Designing a minibinder against a Campylobacter coli oxidoreductase

The target was an SDR family NAD(P)-dependent oxidoreductase from Campylobacter coli.

Target sequence: MVINASDQCFVGKPNSFAYGLTKGALGQITKSLSLDLAPKIRINAVCAGTIKTPMAERLFQDFANITHGGNTDFYWQNEAEKYPLKKVGQANEVAELIYFLASPKASFITGGLYLIDGGLTAGIPH

Starting binder: SRVIYIDLKNPEAKRIVARTLIRHLRRNRNDPEKREILAEFAEEVIASMLASPENREAGEEYRRALEEILAQ

Predicted complex (target, then binder):
């Protein structure tokens, strides 16, 4: 039986507490559901950092209109500086991870919580 | 902030997942963070069931169970 969760993809919003969420309720639920649904159904969670989406662009445009003459580059650059990789994520980057996890190529992968966050949480102790 | 993957091609798999989510939601209804995540996921799986003729009756049953839990 092939696991295909293509109907549901949650792309994360910016979250300064991603470490807390990934170690808390979402991580516990992902593990417990994966054990109950195995071997028939694989289940994994993806936690994203800031992703450049129309919603995020609208938010930064609103702030830029007040503070920087409508120029959003300041807000995007400031957001990017928070990340070790010095960029925000793109929607297609998260989609590639989701596609892989949903594919038969990930057949030995279940119960995982996968960060795609430009290294933001890598310095947080376990 | 999260992605949950289910095989939605298989009507039996949808029923198994929905039943499992309802059981987890009952167990965790007093934990606000888990309750919110489980309810959101259950709503999405149930909606997929309701959109399918072969799962519509089971989908209605689980929808009512979800509503009962969330009213508590």
């Amino acid at each position: 039986m092939v696991i295909n969760a293509s109907d549901q993809c949650f792309v994360g919003k910016p979250n300064s507490f991603a470490y807390g969420l990934t170690k808390g309720a979402l991580g516990q639920i992902t593990k417990s559901l994966s054990l109950d649904l195995a071997p028939k159904i694989r289940i994994n969670a993806v936690c994203a950092g800031t992703i450049k989406t129309p919603m995020a662009e609208r938010l930064f445009q609103d702030f830029a209109n007040i503070t920087h003459g409508g120029n959003t580059d300041f807000y995007w650059q400031n957001e990017a500086e928070k990340y070790p990789l010095k960029k925000v994520g793109q929607a297609n980057e998260v989609a590639e991870l989701i596609y892989f996890l949903a594919s038969p190529k990930a057949s030995f992968i279940t119960g995982g919580l996968y960060l795609i966050d430009g290294g933001l949480t890598a310095g947080i102790p376990h | 902030s999260r992605v949950i993957y289910i095989d939605l091609k298989n009507p039996e798999a949808k029923r198994i997942v929905a039943r499992t989510l309802i059981r987890h939601l009952r167990r965790n209804r007093n934990d606000p963070e888990k309750r919110e995540i489980l309810a959101e996921f259950a709503e999405e799986v149930i909606a997929s069931m309701l959109a399918s003729p072969e799962n519509r009756e089971a989908g209605e049953e689980y929808r009512r169970a979800l509503e009962e839990i969330l009213a508590q």

Every structure and outcome here came from a model's prediction rather than an experiment.

Trial 1. Computationally, the binder carrying Arg2Lys + Ile4Val + Leu38Arg bound less well than the starting design, our baseline. Binder Arg2 and Ile4, on the strand, had only grazed the target, while Leu38, in the second helix, had rested against target Ile29. The variant could not be placed with confidence. A charge beside that hydrophobic side chain was a plausible cause, though it was not tested alone.

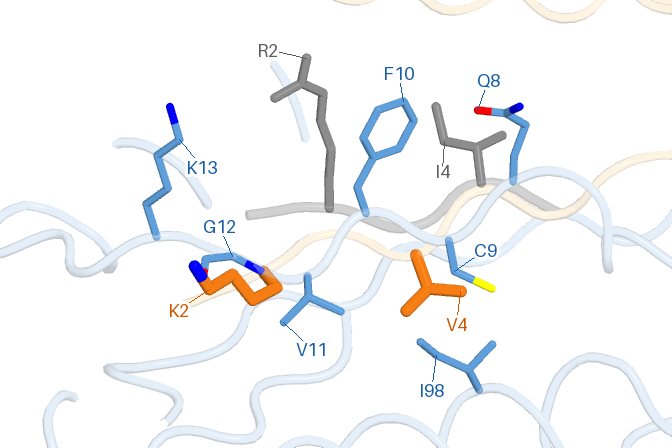
Arg2Lys + Ile4Val overlaid on the earlier pose, with old side chains gray, new ones orange, and target residues including Gln8, Phe10 and Val11 blue. Only one of the repeated predictions is pictured each time, with dashes for its possible hydrogen bonds; the text counts only contacts that most of the models share.

Trial 2. For Arg2Glu + Ile4Met + Glu44Tyr, predicted binding moved downward. The two strand positions had made only glancing contacts, and binder Glu44, in the second helix, had no lasting partner on the target. No reliable arrangement emerged for the variant, and those sparse contacts did not explain why.

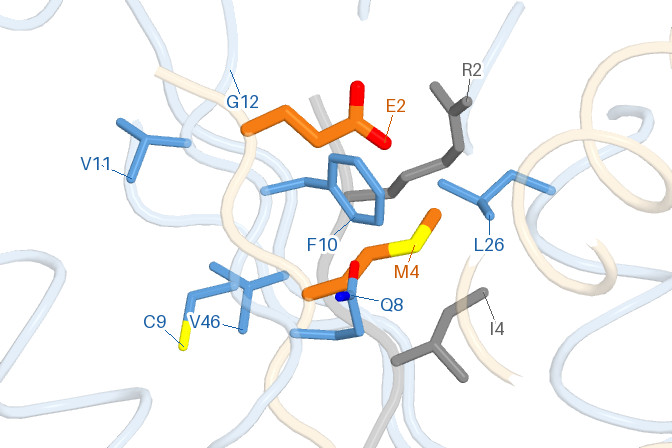
Arg2Glu + Ile4Met overlaid on the earlier pose, near target Gln8, Leu26 and Val46.

Trial 3. With Tyr5Arg + Ile6Ala, the modelled association seemed to deteriorate. On the binder's strand, Tyr5 had lain against target Ile98, and Ile6 had brushed target Asn4, Ala5, Ser6 and Ile41. Afterward, the binder's position was uncertain. Both mutations made the strand less hydrophobic, which may have suited this surface poorly.

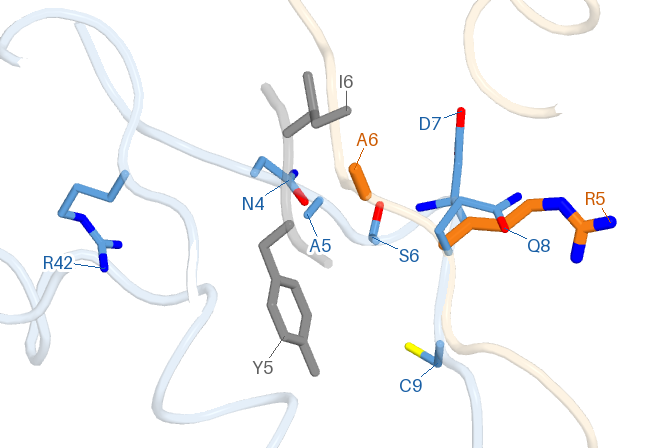
Tyr5Arg + Ile6Ala overlaid on the earlier pose, near target Asn4, Ala5 and Ser6.

Trial 4. For binding to the target, Ala13Leu + Ile37Ala was predicted to be detrimental. Binder Ala13, in the first helix, had just reached target Ile41, whereas Ile37, in the second, had nestled among target Ala25, Leu26 and Ile29. The variant found no convincing placement, perhaps because alanine was too small to cover that nonpolar patch.

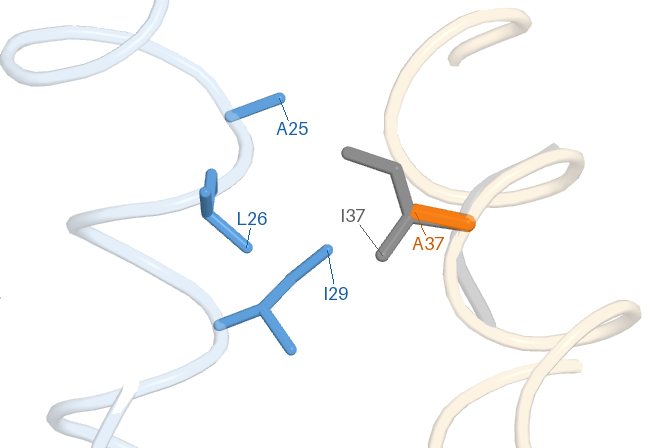
Ile37Ala overlaid on the earlier pose, with target Ala25, Leu26 and Ile29.

Trial 5. In the calculations, the binder carrying Val3Ala + Ile6Val + Lys34Met bound less favorably than the baseline. Binder Val3 had shared a backbone hydrogen bond with target Val46. Binder Lys34, in the second helix, had lain along target Ala25, Gln28 and Ile29, hydrogen bonding to Gln28. No dependable pose remained. Trimming two strand side chains could have contributed, as could losing lysine's hydrogen-bond donor.

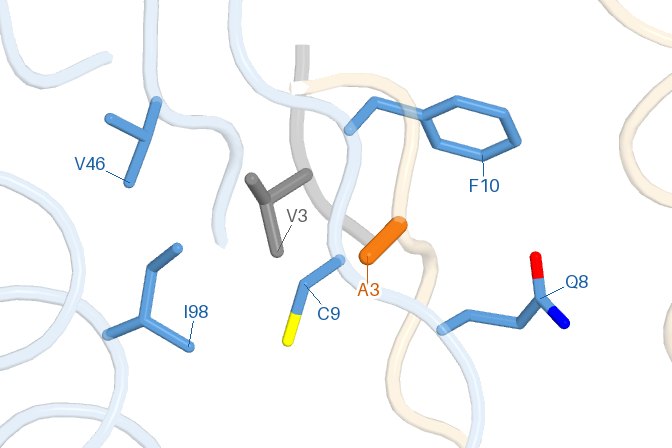
Val3Ala overlaid on the earlier pose, near target Phe10, Val46 and Ile98.

Trial 6. For Arg2Tyr + Glu44Ser, predicted binding moved upward, and this design became the baseline. Where binder Arg2 had skimmed target Val46, Tyr2 settled against target Gly12 and Leu26, and the binder shifted. Its Ser44, like the glutamate before it, made no persistent contact. An aromatic ring meeting a nonpolar surface offered one explanation, but the two mutations were not separated.

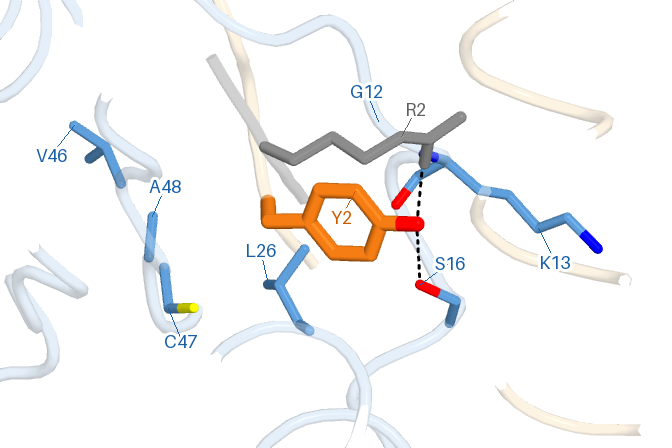
Arg2Tyr with target Gly12, Leu26 and Val46.

Trial 7. With Ser1Ile + Val3Ile + Ile37Arg, the computed association seemed to deteriorate sharply. Binder Ser1 and Val3 had formed backbone hydrogen bonds with target Ala48 and Val46, and binder Ile37 had covered target Thr22, Ala25, Leu26 and Ile29. The variant had no trustworthy placement. Isoleucine can still make backbone bonds, so suspicion fell more on bringing charged arginine to a largely nonpolar patch.

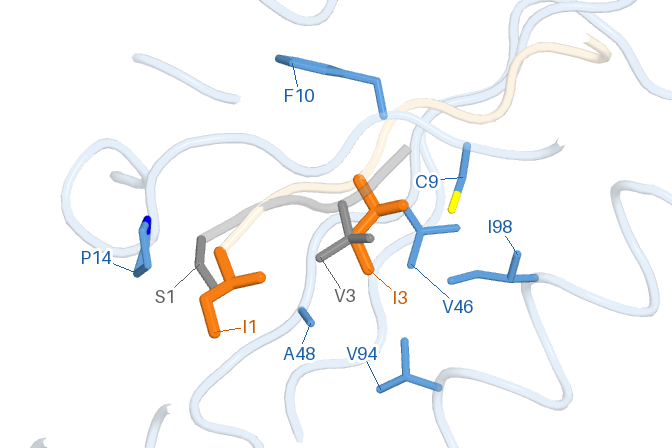
Ser1Ile + Val3Ile with target Val46, Ala48 and Ile98.

Trial 8. Lys34His + Phe41Gln was detrimental to predicted binding. Binder His34 kept a hydrogen bond to target Gln28 and contact with Ile29. Further along the binder's second helix, Phe41 had touched target Phe10, Val11, Leu26 and Leu33, but Gln41 held none of them steadily. Polar glutamine was probably a poor match for that hydrophobic cluster.

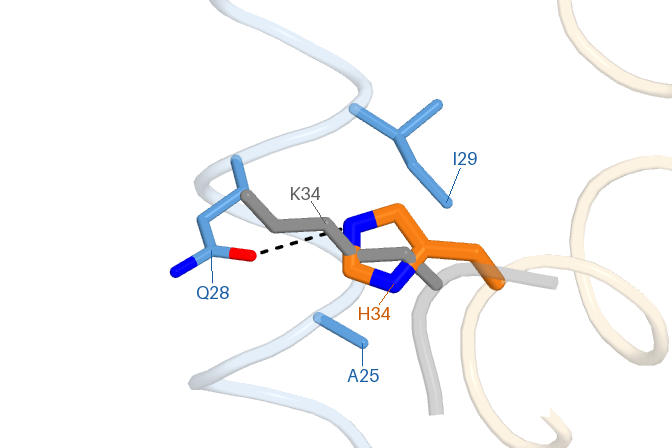
Lys34His with target Ala25, Gln28 and Ile29.

Trial 9. Computationally, the binder carrying Tyr2Phe + Leu21Phe bound far less well than the baseline. Binder Tyr2 had met target Gly12 and Leu26, and Leu21, in the binder's first helix, had leaned on target Leu33. The new complex could not be modelled confidently. The missing hydroxyl at position 2 might have mattered, or the larger ring at position 21 might have crowded its neighbors.

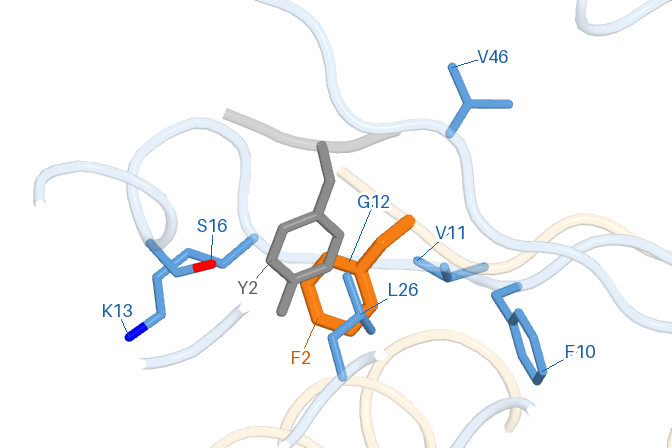
Tyr2Phe overlaid on the earlier pose, near target Gly12, Lys13 and Leu26.

Trial 10. Leu8Val + Ala13Glu sent predicted binding upward, and both mutations were carried forward. Binder Glu13 kept alanine's contact with target Ile41 and added Lys40, plausibly helped by their opposite charges, although no salt bridge appeared. In the binder's loop, Val8 only brushed target Met1 and Ile3. The pose also changed: binder Tyr5 reached target Val2, binder Ile6 reached target Ile43, and binder Asp7 gained a backbone hydrogen bond with target Arg42, while binder Val17 left target Leu37.

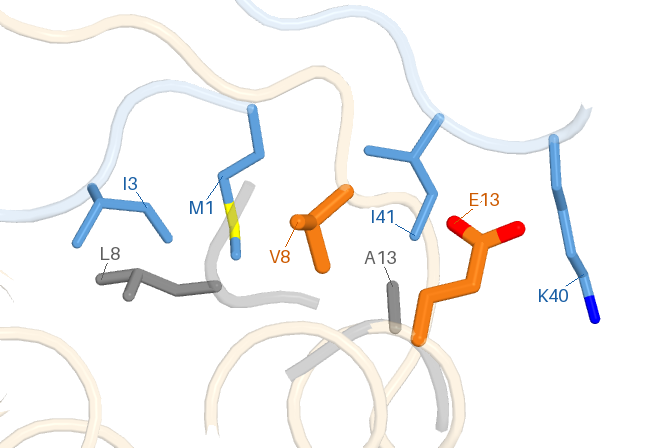
Leu8Val + Ala13Glu, with the old binder overlaid on the new pose, beside target Met1, Ile3, Lys40 and Ile41.

Trial 11. With Ile4Val + Tyr5Val + Asp7Val, the modelled association seemed to improve, giving a new baseline. The binder moved, and its Val4 kept target Ile43 but lost Leu26. Its Val5 retained the backbone bond to target Asn44 and contacts with Ile98 and Ala102, exchanging Met1 and Val2 for Leu101. Its Val7 met target Ala102, giving up aspartate's salt bridge and backbone bond to Arg42. Compact, strand-favoring valines may have fitted this hydrophobic surface well. Ile4Val had also appeared in trial 1, so a losing combination did not rule out each of its members.

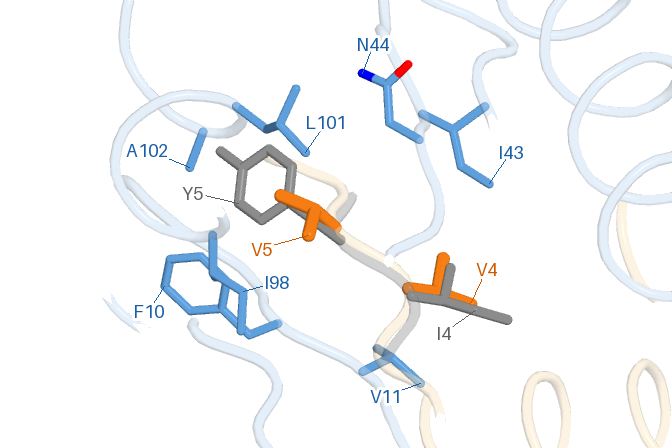
Ile4Val + Tyr5Val with target Ile43, Asn44, Ile98, Leu101 and Ala102.

Trial 12. For binding, Val3Asn + Lys34Leu was predicted to be strongly detrimental. Binder Val3 had paired with target Val46 and touched Ile98, while binder Lys34 had hydrogen bonded to target Gln28. No clear pose survived. Asparagine is polar and less inclined to form strands, and leucine's side chain cannot hydrogen bond, so either could have done harm.

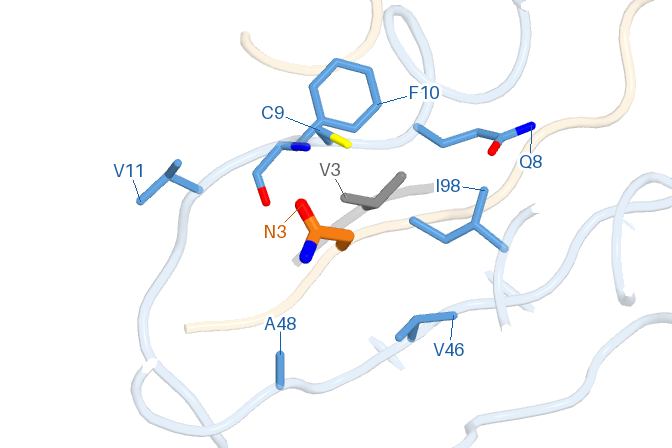
Val3Asn with target Val11, Val46 and Ile98.

Trial 13. In the model, the binder carrying Val4Ala + Lys34Phe + Glu36Phe bound much less favorably than the baseline. Binder Val4 had sat against target Ile43, while Glu36, in the binder's second helix, had lacked a steady partner. The variant's placement was unresolved. Alanine offered less hydrophobic surface, and phenylalanine at position 34 could not replace lysine's bond to target Gln28; both were possible causes.

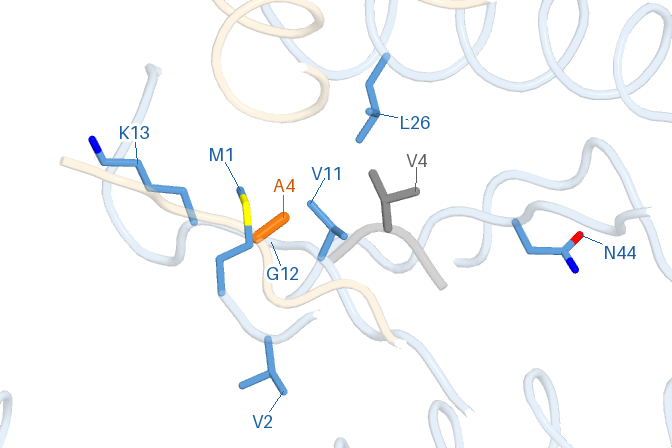
Val4Ala overlaid on the earlier pose, near target Val11, Leu26 and Asn44.

Trial 14. For Val3Gln + Val4Met + Glu13Leu, predicted binding moved steeply downward. Binder Gln3 lost both the backbone bond to target Val46 and contact with Ile98. Binder Met4 let go of target Ile43, and binder Leu13 kept target Ile41 but not Lys40. In the altered pose, the binder's Val5 and Ile6 lost contacts too, suggesting that its strand had slipped out of place.

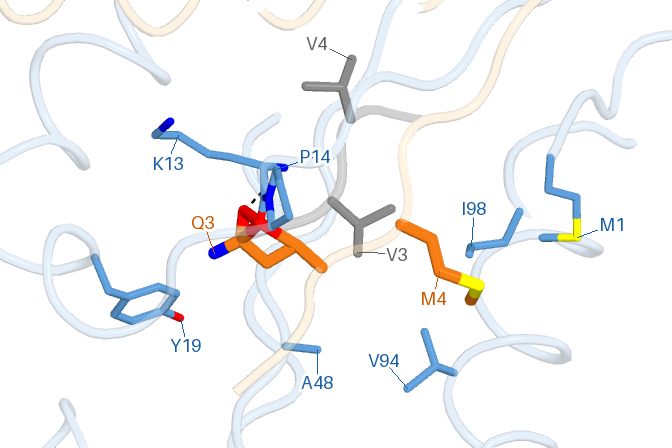
Val3Gln + Val4Met, with the old binder overlaid on the new pose, near target Ala48, Val94 and Ile98.

Trial 15. With Tyr2Glu + Val7Ile + Arg23Tyr, the predicted association seemed to weaken greatly. Binder Glu2 left target Leu26 for Ser16, Leu21 and a backbone bond with Lys13, while binder Ile7 stayed on target Ala102. In the binder's first helix, Tyr23 lost arginine's salt bridge to target Asp36. New contacts arose, including a salt bridge from binder Glu12 to target Lys40, but apparently did not offset these losses and others along the strand.

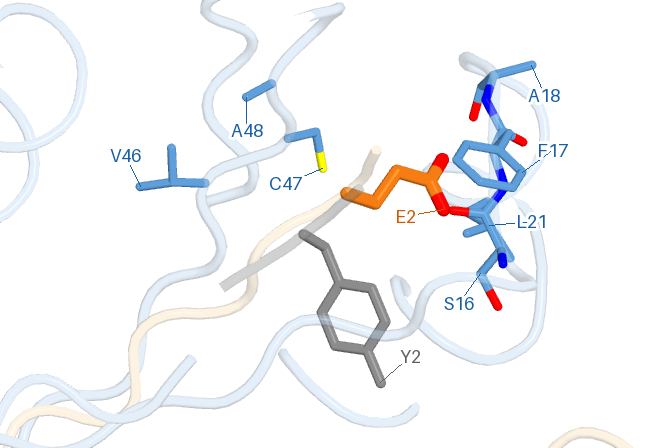
Tyr2Glu with target Ser16, Leu21 and Val46.

Trial 16. Glu13Lys + Ile37Met was detrimental to computed binding. Binder Met37 touched the same target residues as isoleucine had. Binder Lys13 kept target Ile41 but lost Lys40, as might be expected between like charges. The binder's Ile6 and Phe41 also lost some contacts, so a subtler change in fit from flexible methionine could not be excluded.

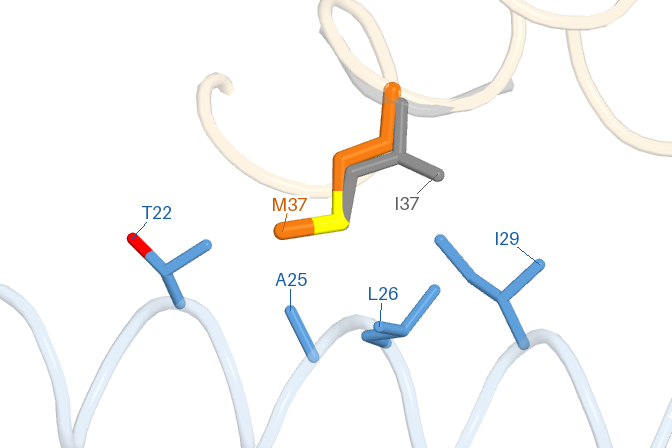
Ile37Met with target Thr22, Ala25, Leu26 and Ile29.

Trial 17. Computationally, the binder carrying Val3Tyr + Glu36Arg + Phe41Met bound more favorably than the baseline and replaced it. Binder Tyr3 preserved the backbone bond to target Val46 and spread across Val11, Val46, Val94 and Ile98. Binder Arg36 gained a hydrogen bond to target Thr22, while binder Met41 kept target Leu33 but lost Ile43. The backbone bond from binder position 7 to target Arg42 also returned. Both the broad ring and the new hydrogen bonds may have helped.

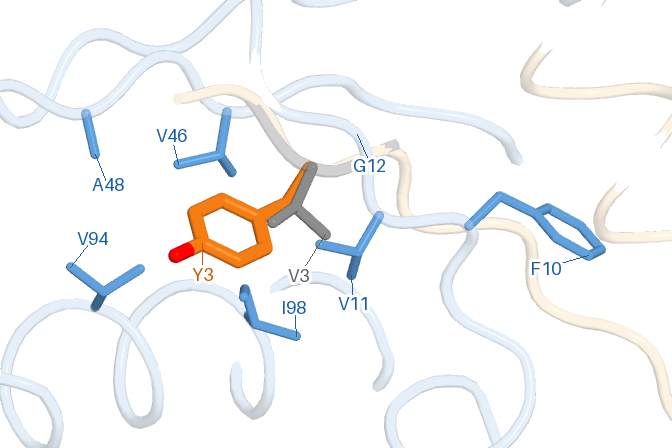
Val3Tyr with target Val11, Val46, Val94 and Ile98.

Trial 18. Ile6Leu + Lys9Phe + Glu13Gly sent predicted binding sharply downward. As the pose shifted, binder Leu6 still met target Ile43, and Phe9, in the binder's loop, rested on target Lys40, which lysine had only grazed. Binder Gly13, however, lost target Lys40 and scarcely reached Ile41. Glycine lacks a side chain and tends to destabilize helices, making it a likely contributor.

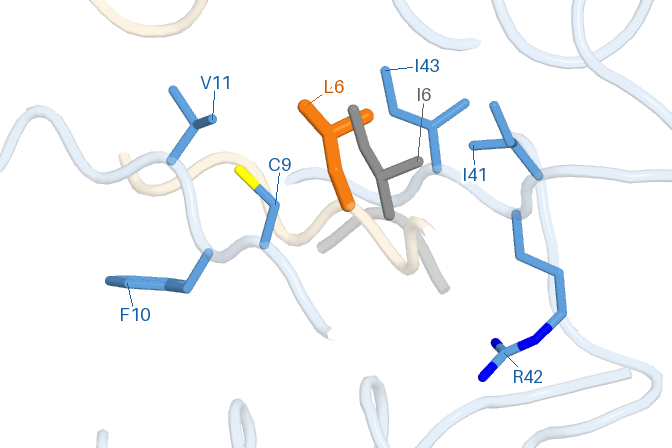
Ile6Leu with target Ile41, Arg42 and Ile43.

Trial 19. With Pro11Tyr + Glu13Leu, the modelled association seemed to deteriorate. Position 11, in the binder's first helix, had no stable target contact before or after, and binder Leu13 touched target Lys40 and Ile41 as glutamate had. The contacts therefore left the result unexplained, although losing a negative charge near that lysine may have mattered.

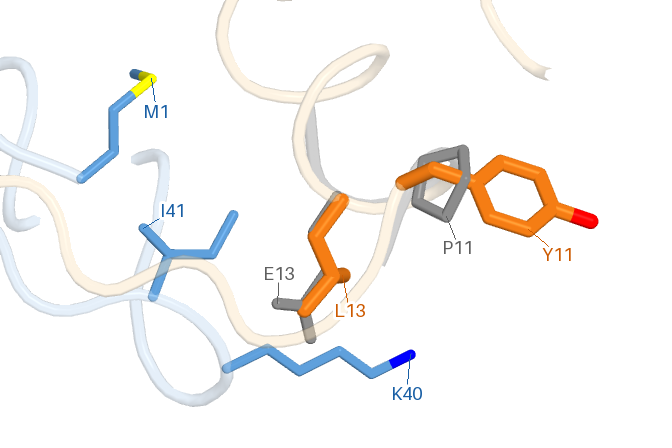
Pro11Tyr + Glu13Leu with target Met1, Lys40 and Ile41.

The best design came from trial 17 and carried Arg2Tyr + Val3Tyr + Ile4Val + Tyr5Val + Asp7Val + Leu8Val + Ala13Glu + Glu36Arg + Phe41Met + Glu44Ser. It was predicted to bind far better than the start, with a confidently modelled interface.

Final binder: SYYVVIVVKNPEEKRIVARTLIRHLRRNRNDPEKRRILAEMAESVIASMLASPENREAGEEYRRALEEILAQ

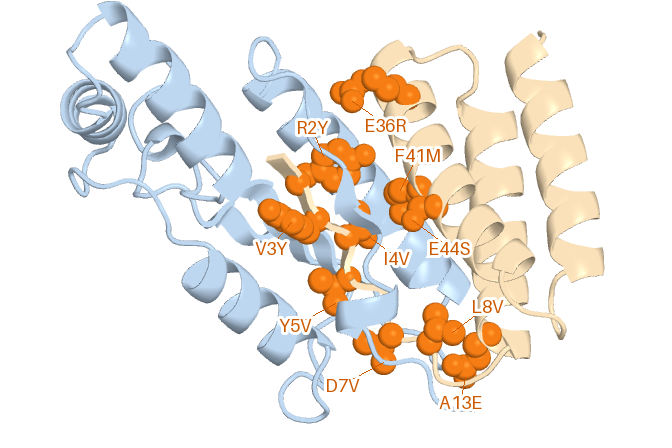
The whole final complex, with the target pale blue, the binder pale orange, and side chains that differ from the start as orange spheres.

What did this target want from a binder? The predictions favored a strand paired with the target's own, with backbone hydrogen bonds from binder positions 1, 3, 5 and 7 to target Ala48, Val46, Asn44 and Arg42. They favored tyrosine at position 2, against target Gly12 and Leu26, and at position 3, over target Val11, Val46, Val94 and Ile98. Branched hydrophobic residues followed: binder Val4 and Ile6 against target Ile43, and binder Val5 and Val7 against the target helix bearing Ala102.

In the binder's first helix, the favored design placed glutamate at position 13 beside target Lys40, and Ile16, Val17, Thr20 and Leu21 over the target's hydrophobic Ile41, Leu37 and Leu33. Binder Arg23, His24 and Arg27 supplied salt bridges and hydrogen bonding to target Asp36. In the second helix, the predictions favored long hydrogen-bond donors, Lys34 and Arg36, for target Gln28 and Thr22. Hydrophobic binder residues completed that face, with Ile37 and Leu38 around target Ile29 and Met41 on target Leu33.

The predictions went against designs with alanine or a polar amide at binder position 3, alanine or methionine at 4, leucine, lysine or glycine at 13, arginine at 38, or glutamine at 41. The same held for every tested replacement of binder Ile6, Arg23, Lys34 or Ile37. Because each trial changed several residues, these preferences remained inferences from combinations.